# Designing a minibinder against a bacterial degradation protein

The target is a degradation protein from the Terrabacteria group.

Target sequence: MMGQAVDTRSLPVMPFGPFTLRPFAGDQLMLVRVEAPAGAKTPAHAHPHEQMCLVISGRLRFRIGDEERVLGPFEAIHIPSGMEHEAEALEAVVFYDIFHPVREDYLERLAASDECA

Starting binder sequence: VFELLKYILYNPEFSREEIEEILKELEREMEELKKKKKKSKGNEEDEFEYEMYYMMYMPSYYYYREKLKKQ

The two are predicted to dock like this:
């Protein structure tokens, strides 16, 4: 059986504050396309999921633990499980988040949206 | 960061019974935040605060709920 192929730009939108998320879940991994305008930022937060973030365009400021980094295109950052982090779009940004295991809260949020339609 | 979230995130392994207790505590916290958000309708500062706290609990809640199903 062949694996699933998608165009991530066409996936269903899961809004999250100023961010537009498009999740794509496998069995153990989740890939999320994220778009946001300049000034969009997350609160400081943590989760048990291990995460990586890969910037495609724009500039994304990350604070993780005691460190702060600004990522430009094709730059990535690793967020260990349980590590507090926050992000801010310094410009309009496109980036991908990768999670292990799958963010089930995202899947529930998407499913609830479909059911309410 | 809340004390419950710190406890959850600093401990890598929980028994089935501990996970069940964690889920009950998270459900209580999340339900209380929903009530406070409803009572704060019209006060944008308070509504945002409660929504933010709710969103901080959600990843851990679903993570451990899934973990319980697999046990």
């Amino acid at each position: 059986m062949m694996g699933q192929a998608v165009d991530t730009r066409s996936l269903p939108v899961m809004p999250f504050g100023p961010f537009t998320l498009r999740p794509f879940a496998g069995d153990q991994l989740m890939l999320v396309r994220v778009e946001a305008p300049a000034g969009a930022k997350t609160p400081a937060h943590a989760h048990p999921h291990e995460q990586m973030c890969l910037v495609i365009s724009g500039r994304l400021r990350f604070r993780i633990g005691d460190e702060e980094r600004v990522l430009g295109p094709f730059e990535a950052i690793h967020i260990p499980s349980g590590m507090e982090h926050e992000a801010e779009a310094l410009e309009a940004v496109v980036f991908y988040d990768i999670f292990h295991p799958v963010r089930e809260d995202y899947l529930e949020r998407l499913a609830a949206s479909d059911e309410c339609a | 960061v809340f004390e419950l979230l710190k406890y959850i995130l600093y401990n890598p392994e929980f028994s089935r019974e501990e996970i069940e207790e964690i889920l009950k505590e998270l459900e209580r916290e999340m339900e209380e935040l929903k009530k406070k958000k409803k009572k704060s309708k019209g006060n944008e500062e308070d509504e945002f605060e409660y929504e933010m706290y709710y969103m901080m609990y959600m990843p851990s809640y679903y993570y451990y709920r899934e973990k319980l199903k697999k046990q």

Every structure and outcome here comes from a prediction model's judgement of the interface, and none from an experiment.

1. What happens when we change Phe48 to Tyr in the binder's third helix? Prediction: the mutant scores above the start and becomes the working design. The model cannot place the starting binder confidently, and Tyr48, with its added hydroxyl, makes no steady contact with the target, so contacts do not explain the gain.

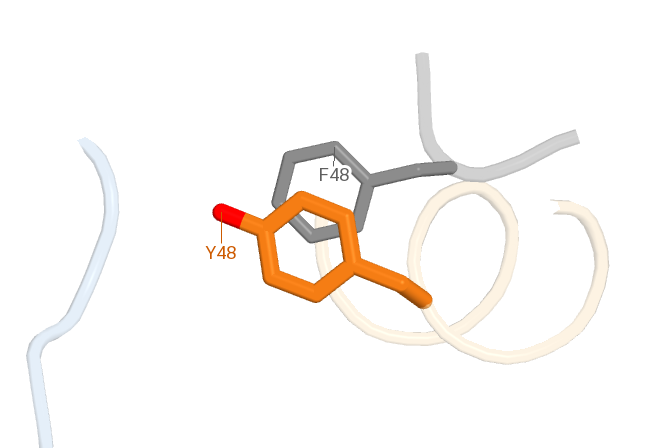
Phe48 to Tyr, with the old side chain gray and the new one orange; target residues, blue in the close-ups, are too distant to appear here. Here and below, any dashes link polar atoms that lie close in one sampled model; a bond that most other predictions lack is treated as absent in the text.

2. How about Met52 to Phe, Tyr62 to Phe and Glu66 to Arg, along the same helix? Prediction: this mutant is less likely to bind, by the model, and we drop it. Met52 lies against the target's Pro43, Tyr62 against its Glu104, Asp105 and Glu108, and Glu66 close to the like-charged Glu104. The mutant has no reliable pose, so we cannot single out a cause.

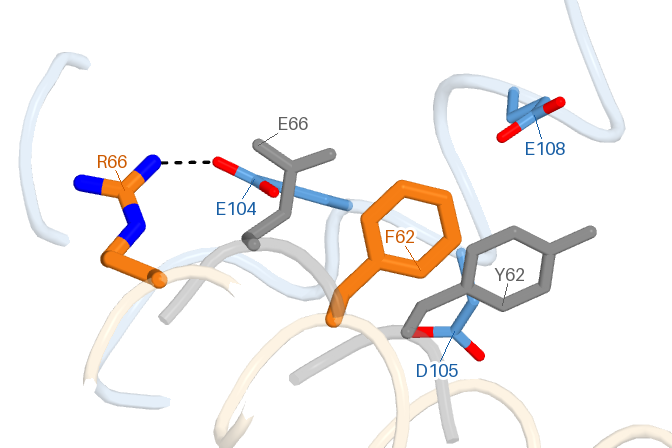
Tyr62 to Phe and Glu66 to Arg, with the target's Glu104, Asp105 and Glu108.

3. Suppose we combine Val1 to Met, Glu51 to Asp and Glu66 to Arg? Prediction: the mutant scores above the working design, and all three carry forward. Arg66 replaces a like-charge pairing with a salt bridge to the target's Glu104. The shorter Asp51 keeps the salt bridge to the target's Arg109, packs on its Phe16 and Gly17, and hydrogen-bonds to the Gly17 backbone. Position 1 has no steady contact either way. Both charged mutations plausibly help, though neither is tested alone.

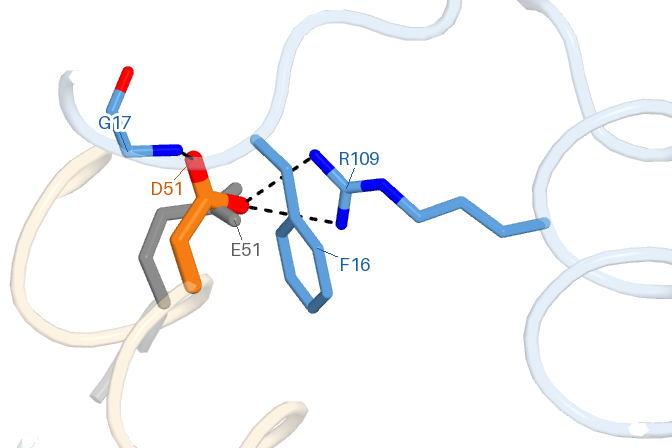
Glu51 to Asp, with the target's Phe16, Gly17 and Arg109.

4. What do Met58 to Lys and Tyr62 to Phe do? Prediction: the pair scores far below the working design and is set aside. Met58 only grazes the target's Asp105, while Tyr62 rests on Asp105 and Glu108. A lysine looks well suited to this acidic helix, but the model no longer settles on a pose, leaving no contacts to explain the fall.

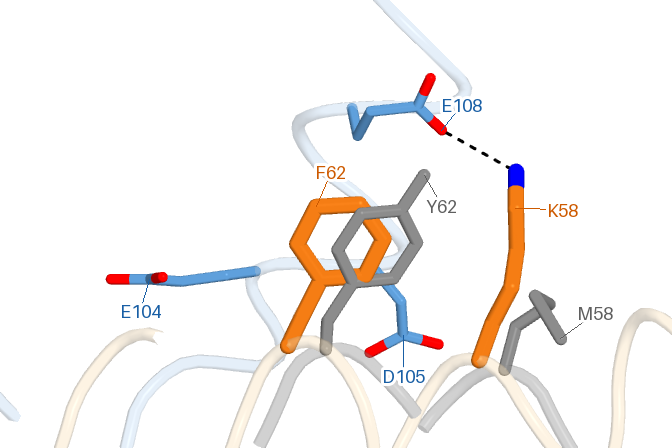
Met58 to Lys and Tyr62 to Phe, with the target's Glu104, Asp105 and Glu108.

5. And if we make Met52 to Phe, Pro59 to Ala and Ser60 to Thr? Prediction: by the model, binding is more likely, and we keep all three. Where Met52 reaches only the target's Pro43, the broad ring of Phe52 covers its Phe16, Thr42, Pro43 and His45. Ala59 gives up the target's His47 but keeps Arg103 and Asp105, and removing a proline may steady the binder's helix. Thr60 packs on the target's Pro48, which serine only brushed. The pose also shifts, bringing the binder's Tyr48 against the target's Gly17 and Pro18.

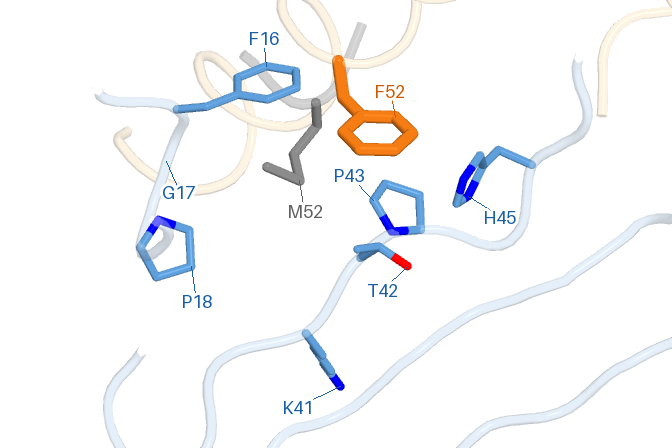
Met52 to Phe, with the target's Phe16, Thr42, Pro43, His45 and nearby residues.

6. What follows from Tyr48 to Arg, Met55 to Val and Ala59 to Arg? Prediction: the mutant is much less likely to bind, by the model, and is discarded. In the working design, Tyr48 packs on the target's Phe16, Gly17, Pro18 and Pro43 and hydrogen-bonds to its Lys41 backbone. Met55 spans the target's Phe16, Asp105, Tyr106 and Arg109. The mutant cannot be placed with confidence. Valine may be too short, and Arg59 may crowd and repel the target's Arg103.

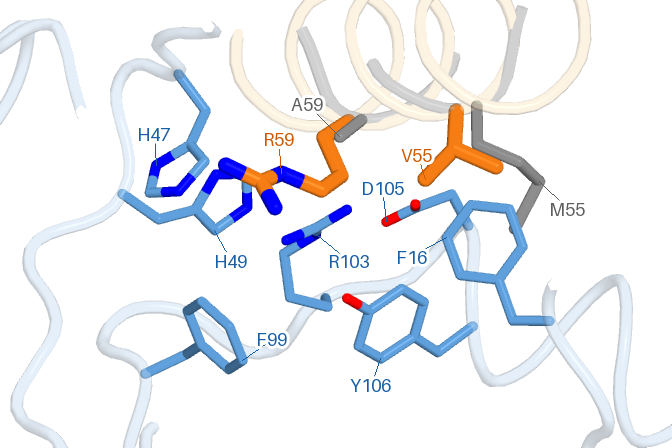
Met55 to Val and Ala59 to Arg, laid onto the earlier pose near the target's Phe16, Arg103, Asp105 and Tyr106.

7. What do Met58 to Lys and Tyr62 to Phe do in the present working design? Prediction: this time they score above it, and both stay. Lys58 keeps methionine's packing on the target's Asp105 and turns the Glu108 contact into a salt bridge. Phe62 adds Glu108 to the target's Glu104 and Asp105, which tyrosine already touched. The same pair scored far lower in mutant 4, so its value appears to depend on the changes at 52, 59 and 60, perhaps through the shifted pose.

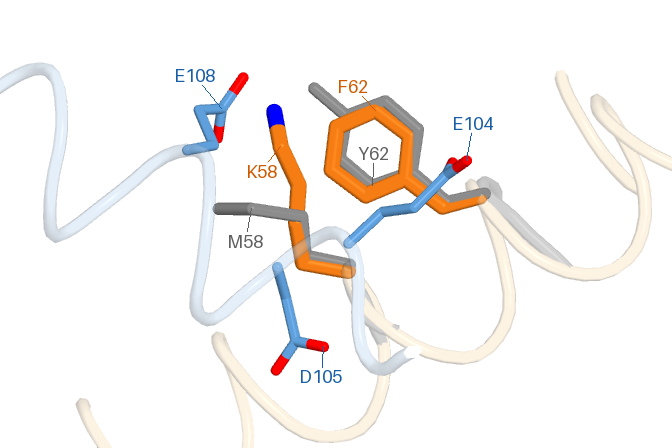
Met58 to Lys and Tyr62 to Phe, beside the target's Glu104, Asp105 and Glu108.

8. How does the binder fare with Phe2 to Glu and Tyr48 to Gln? Prediction: it scores below the working design, which stands. Phe2 barely reaches the target, and Glu2 has no steady contact. Gln48 retains only the target's Gly17, losing the rest of tyrosine's packing and the backbone hydrogen bond. The missing ring at 48 is the likelier cause.

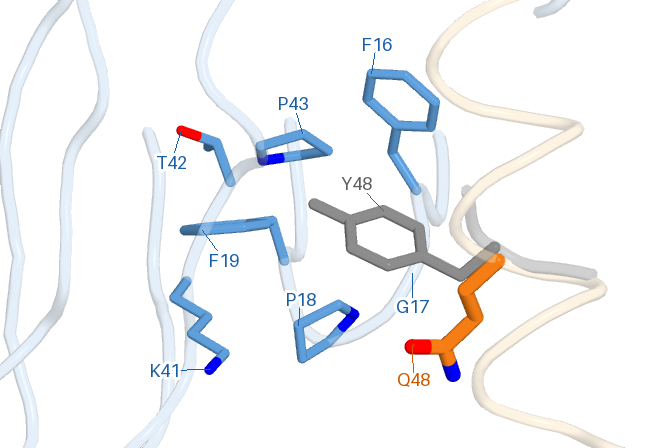
Tyr48 to Gln, with the target's Phe16, Gly17, Pro18, Lys41 and Pro43 among those drawn.

9. What about Glu44 to Thr alone, in the third helix? Prediction: the mutant scores about level with the working design and is not adopted. Neither side chain holds a contact with the target, which probably explains why removing the charge matters so little.

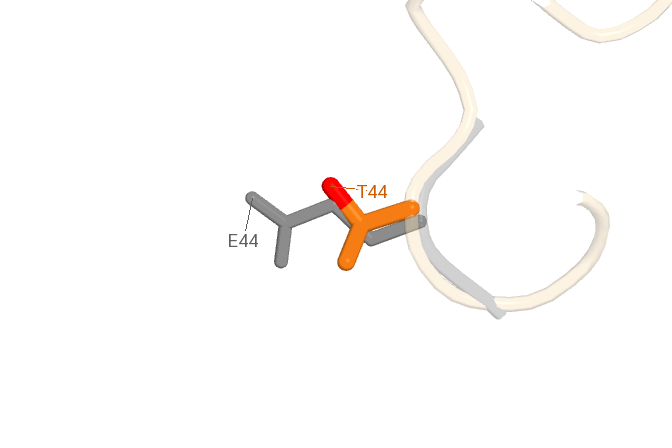
Glu44 to Thr, with no target residue near enough to draw.

10. What if we put in two leucines, Phe52 to Leu and Met55 to Leu? Prediction: the model finds binding much less likely, and we keep neither. Leu52 loses the target's Thr42, and the binder's Tyr53 comes off the target's Pro43, yet Leu55 touches the same residues as methionine. Such modest changes hardly account for so large a drop. Branched leucine may fit less closely than a flat ring or a flexible chain.

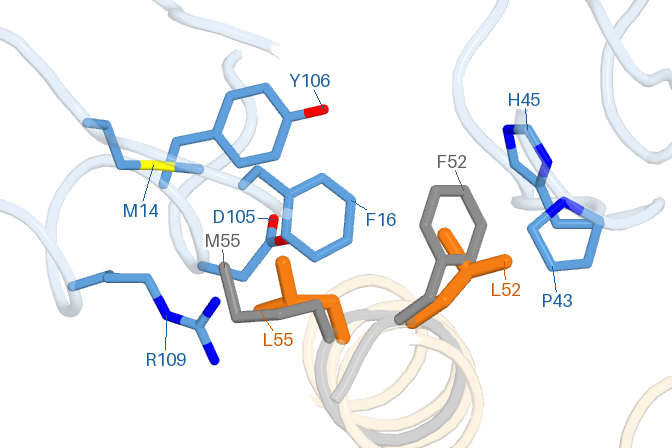
Phe52 to Leu and Met55 to Leu, with target residues including Phe16, Pro43, His45 and Tyr106.

11. Where do Tyr48 to Glu, Phe52 to Met and Arg66 to Glu take us? Prediction: far below the working design, which we retain. Glu48 holds none of tyrosine's contacts, Met52 reaches only the target's Pro43, and Glu66 trades the salt bridge with the target's Glu104 for a like-charge pairing. The binder's Asp51 also loses its bridge to the target's Arg109. Any of these losses could contribute.

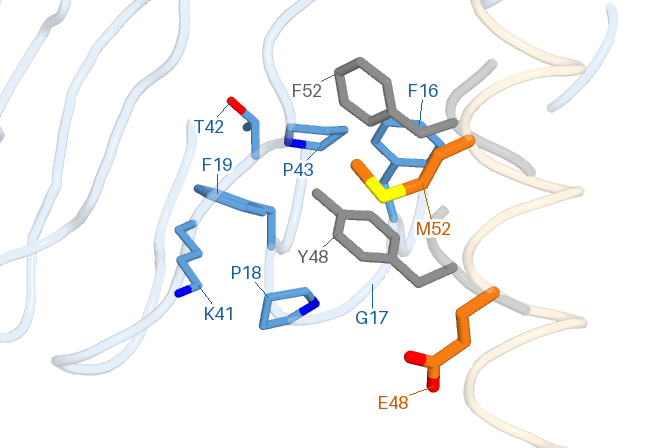
Tyr48 to Glu and Phe52 to Met, with the target's Phe16, Gly17, Pro18, Thr42 and Pro43 among those drawn.

12. What comes of Asp46 to Lys with Thr60 to Ile? Prediction: the mutant is more likely to bind, by the model, and becomes the working design. Position 46 makes no steady contact with either charge, and Ile60 packs on the target's Pro48 just as threonine does. A more hydrophobic side chain could suit the proline ring, but the contacts offer no clear reason for the gain.

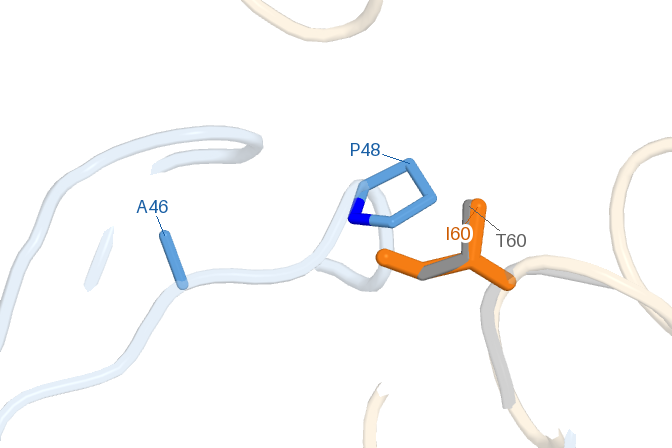
Thr60 to Ile, with the target's Ala46 and Pro48.

13. Now what of Leu33 to Tyr in the second helix, with Glu44 to Thr and Ile60 to Thr? Prediction: there is essentially no change, and the working design stays. Positions 33 and 44 have no steady target contact, and Thr60 still meets the target's Pro48. Since threonine returns at no evident cost, we should hesitate to credit isoleucine for the previous gain.

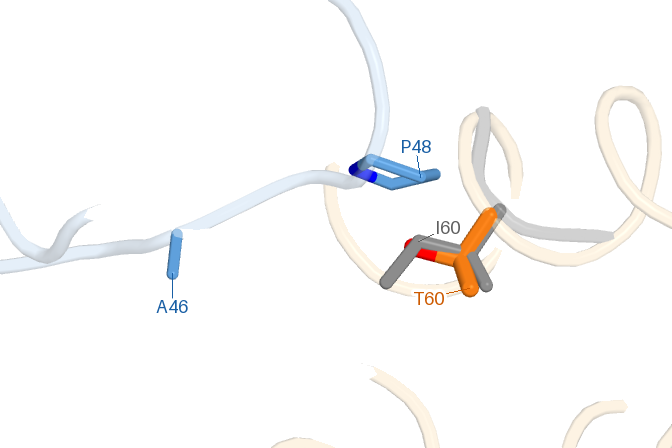
Ile60 to Thr, with the target's Ala46 and Pro48.

14. How do Met55 to Ile and Ile60 to Phe compare? Prediction: they score below the working design and are dropped. Phe60 extends beyond the target's Pro48 to Ala46 and His47, but Ile55 loses the target's Asp105. The binder's Tyr53 also loses its hydrogen bond to the target's Ala44 backbone, and Ala59 leaves the target's Arg103. The new shapes may disturb their neighbours' fit.

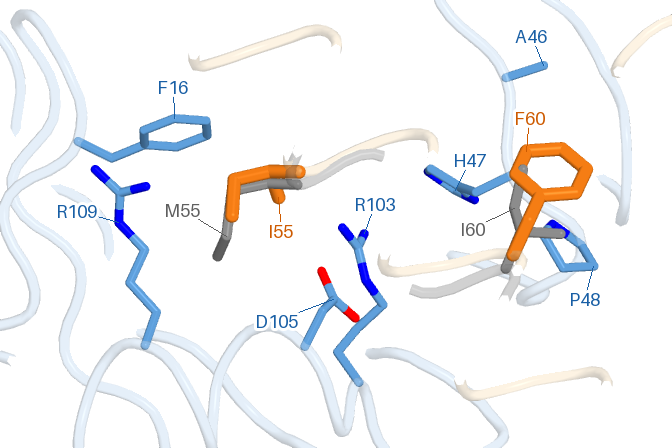
Met55 to Ile and Ile60 to Phe, with target residues including Phe16, Ala46, His47, Pro48 and Asp105.

15. What does Lys58 to Ser do by itself? Prediction: binding becomes less likely, by the model, so lysine stays. Short, neutral serine barely reaches the target's Asp105 and cannot form the salt bridge to its Glu108. The binder's Asp51 bridge and Tyr53 hydrogen bond go too. This single mutation shows that position 58 matters, probably through both reach and charge.

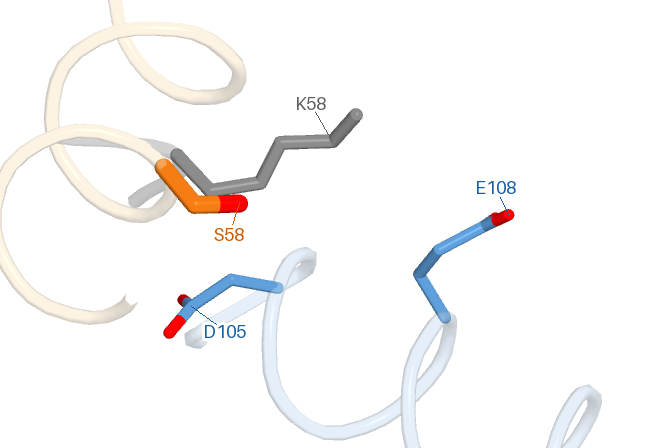
Lys58 to Ser, with the target's Asp105 and Glu108.

16. Suppose we try Met55 to Phe, Ala59 to Met and Tyr63 to Leu? Prediction: the mutant scores below the working design and is left behind. Met59 adds contacts with the target's His47 and His49, but Phe55 loses its Tyr106 and Leu63 loses its Pro101. The added bulk at 59 apparently fails to offset these losses, or is itself a burden.

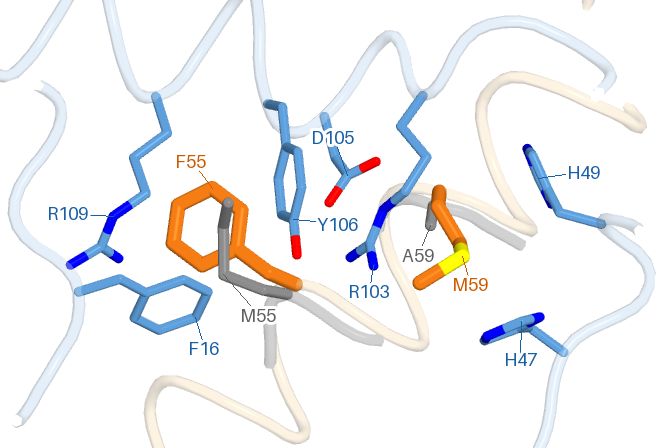
Met55 to Phe and Ala59 to Met, with target residues including Phe16, His47, His49 and Tyr106.

17. What happens with Phe52 to Leu, Met55 to Arg and Ala59 to Gln? Prediction: the model rates this mutant far less likely to bind, and we reject it. No dependable pose remains. Leu52 removes the ring that covers the target's Phe16 and Pro43, Arg55 would put a positive charge near its Arg109, and Gln59 may be cramped beside its Arg103. These explanations remain conjecture.

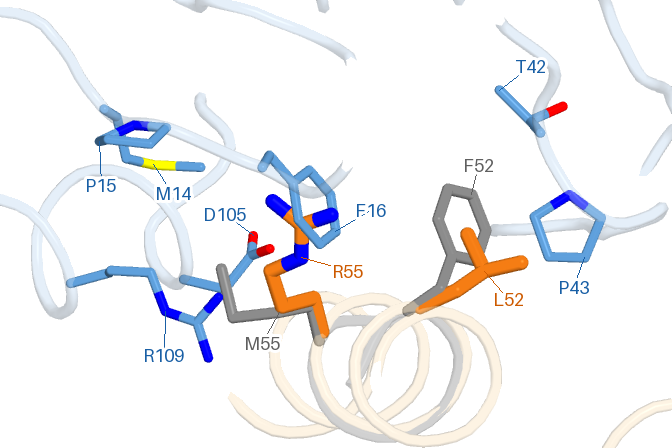
Phe52 to Leu and Met55 to Arg, laid onto the earlier pose near the target's Phe16, Pro43, Asp105 and Arg109.

The best design overall is mutant 12, which scores far above the start and has a confidently predicted interface.

Final binder sequence: MFELLKYILYNPEFSREEIEEILKELEREMEELKKKKKKSKGNEEKEYEYDFYYMMYKAIYFYYRRKLKKQ

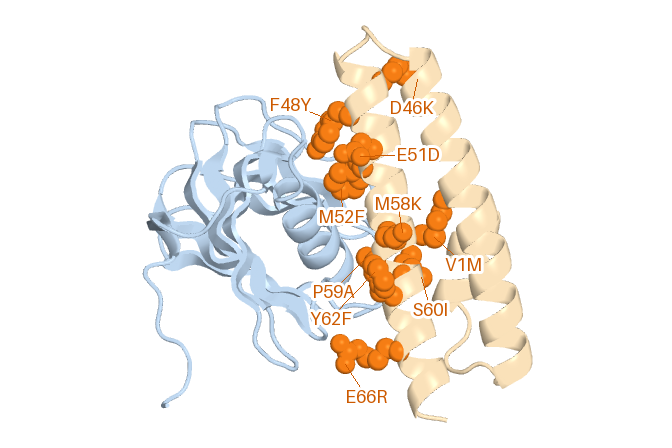
The final complex, with the target pale blue, the binder pale orange and side chains that differ from the start as orange spheres.

So what does this target want? The predictions favor a binder whose third helix carries most of the interface. Aromatic Tyr48 and Phe52 cover the target's Phe16 and Pro43, and flexible Met55 lies between its Phe16 and Tyr106. Small Ala59 sits by the target's Arg103, Ile or Thr at 60 meets its Pro48, and Tyr63 reaches its Pro101. Along the target's helix, the predictions favor complementary charges: the binder's Asp51 for Arg109, Lys58 for Glu108 and Arg66 for Glu104, with Phe62 packed alongside.

They disfavor shortening Lys58 to serine. They also weigh against losing the rings at 48 and 52, replacing Met55, enlarging Ala59 or putting an acid at 66, although those changes are only tested in combinations. Mutations 58 and 62 add a caution: the same pair can help or hurt, depending on the rest of the binder.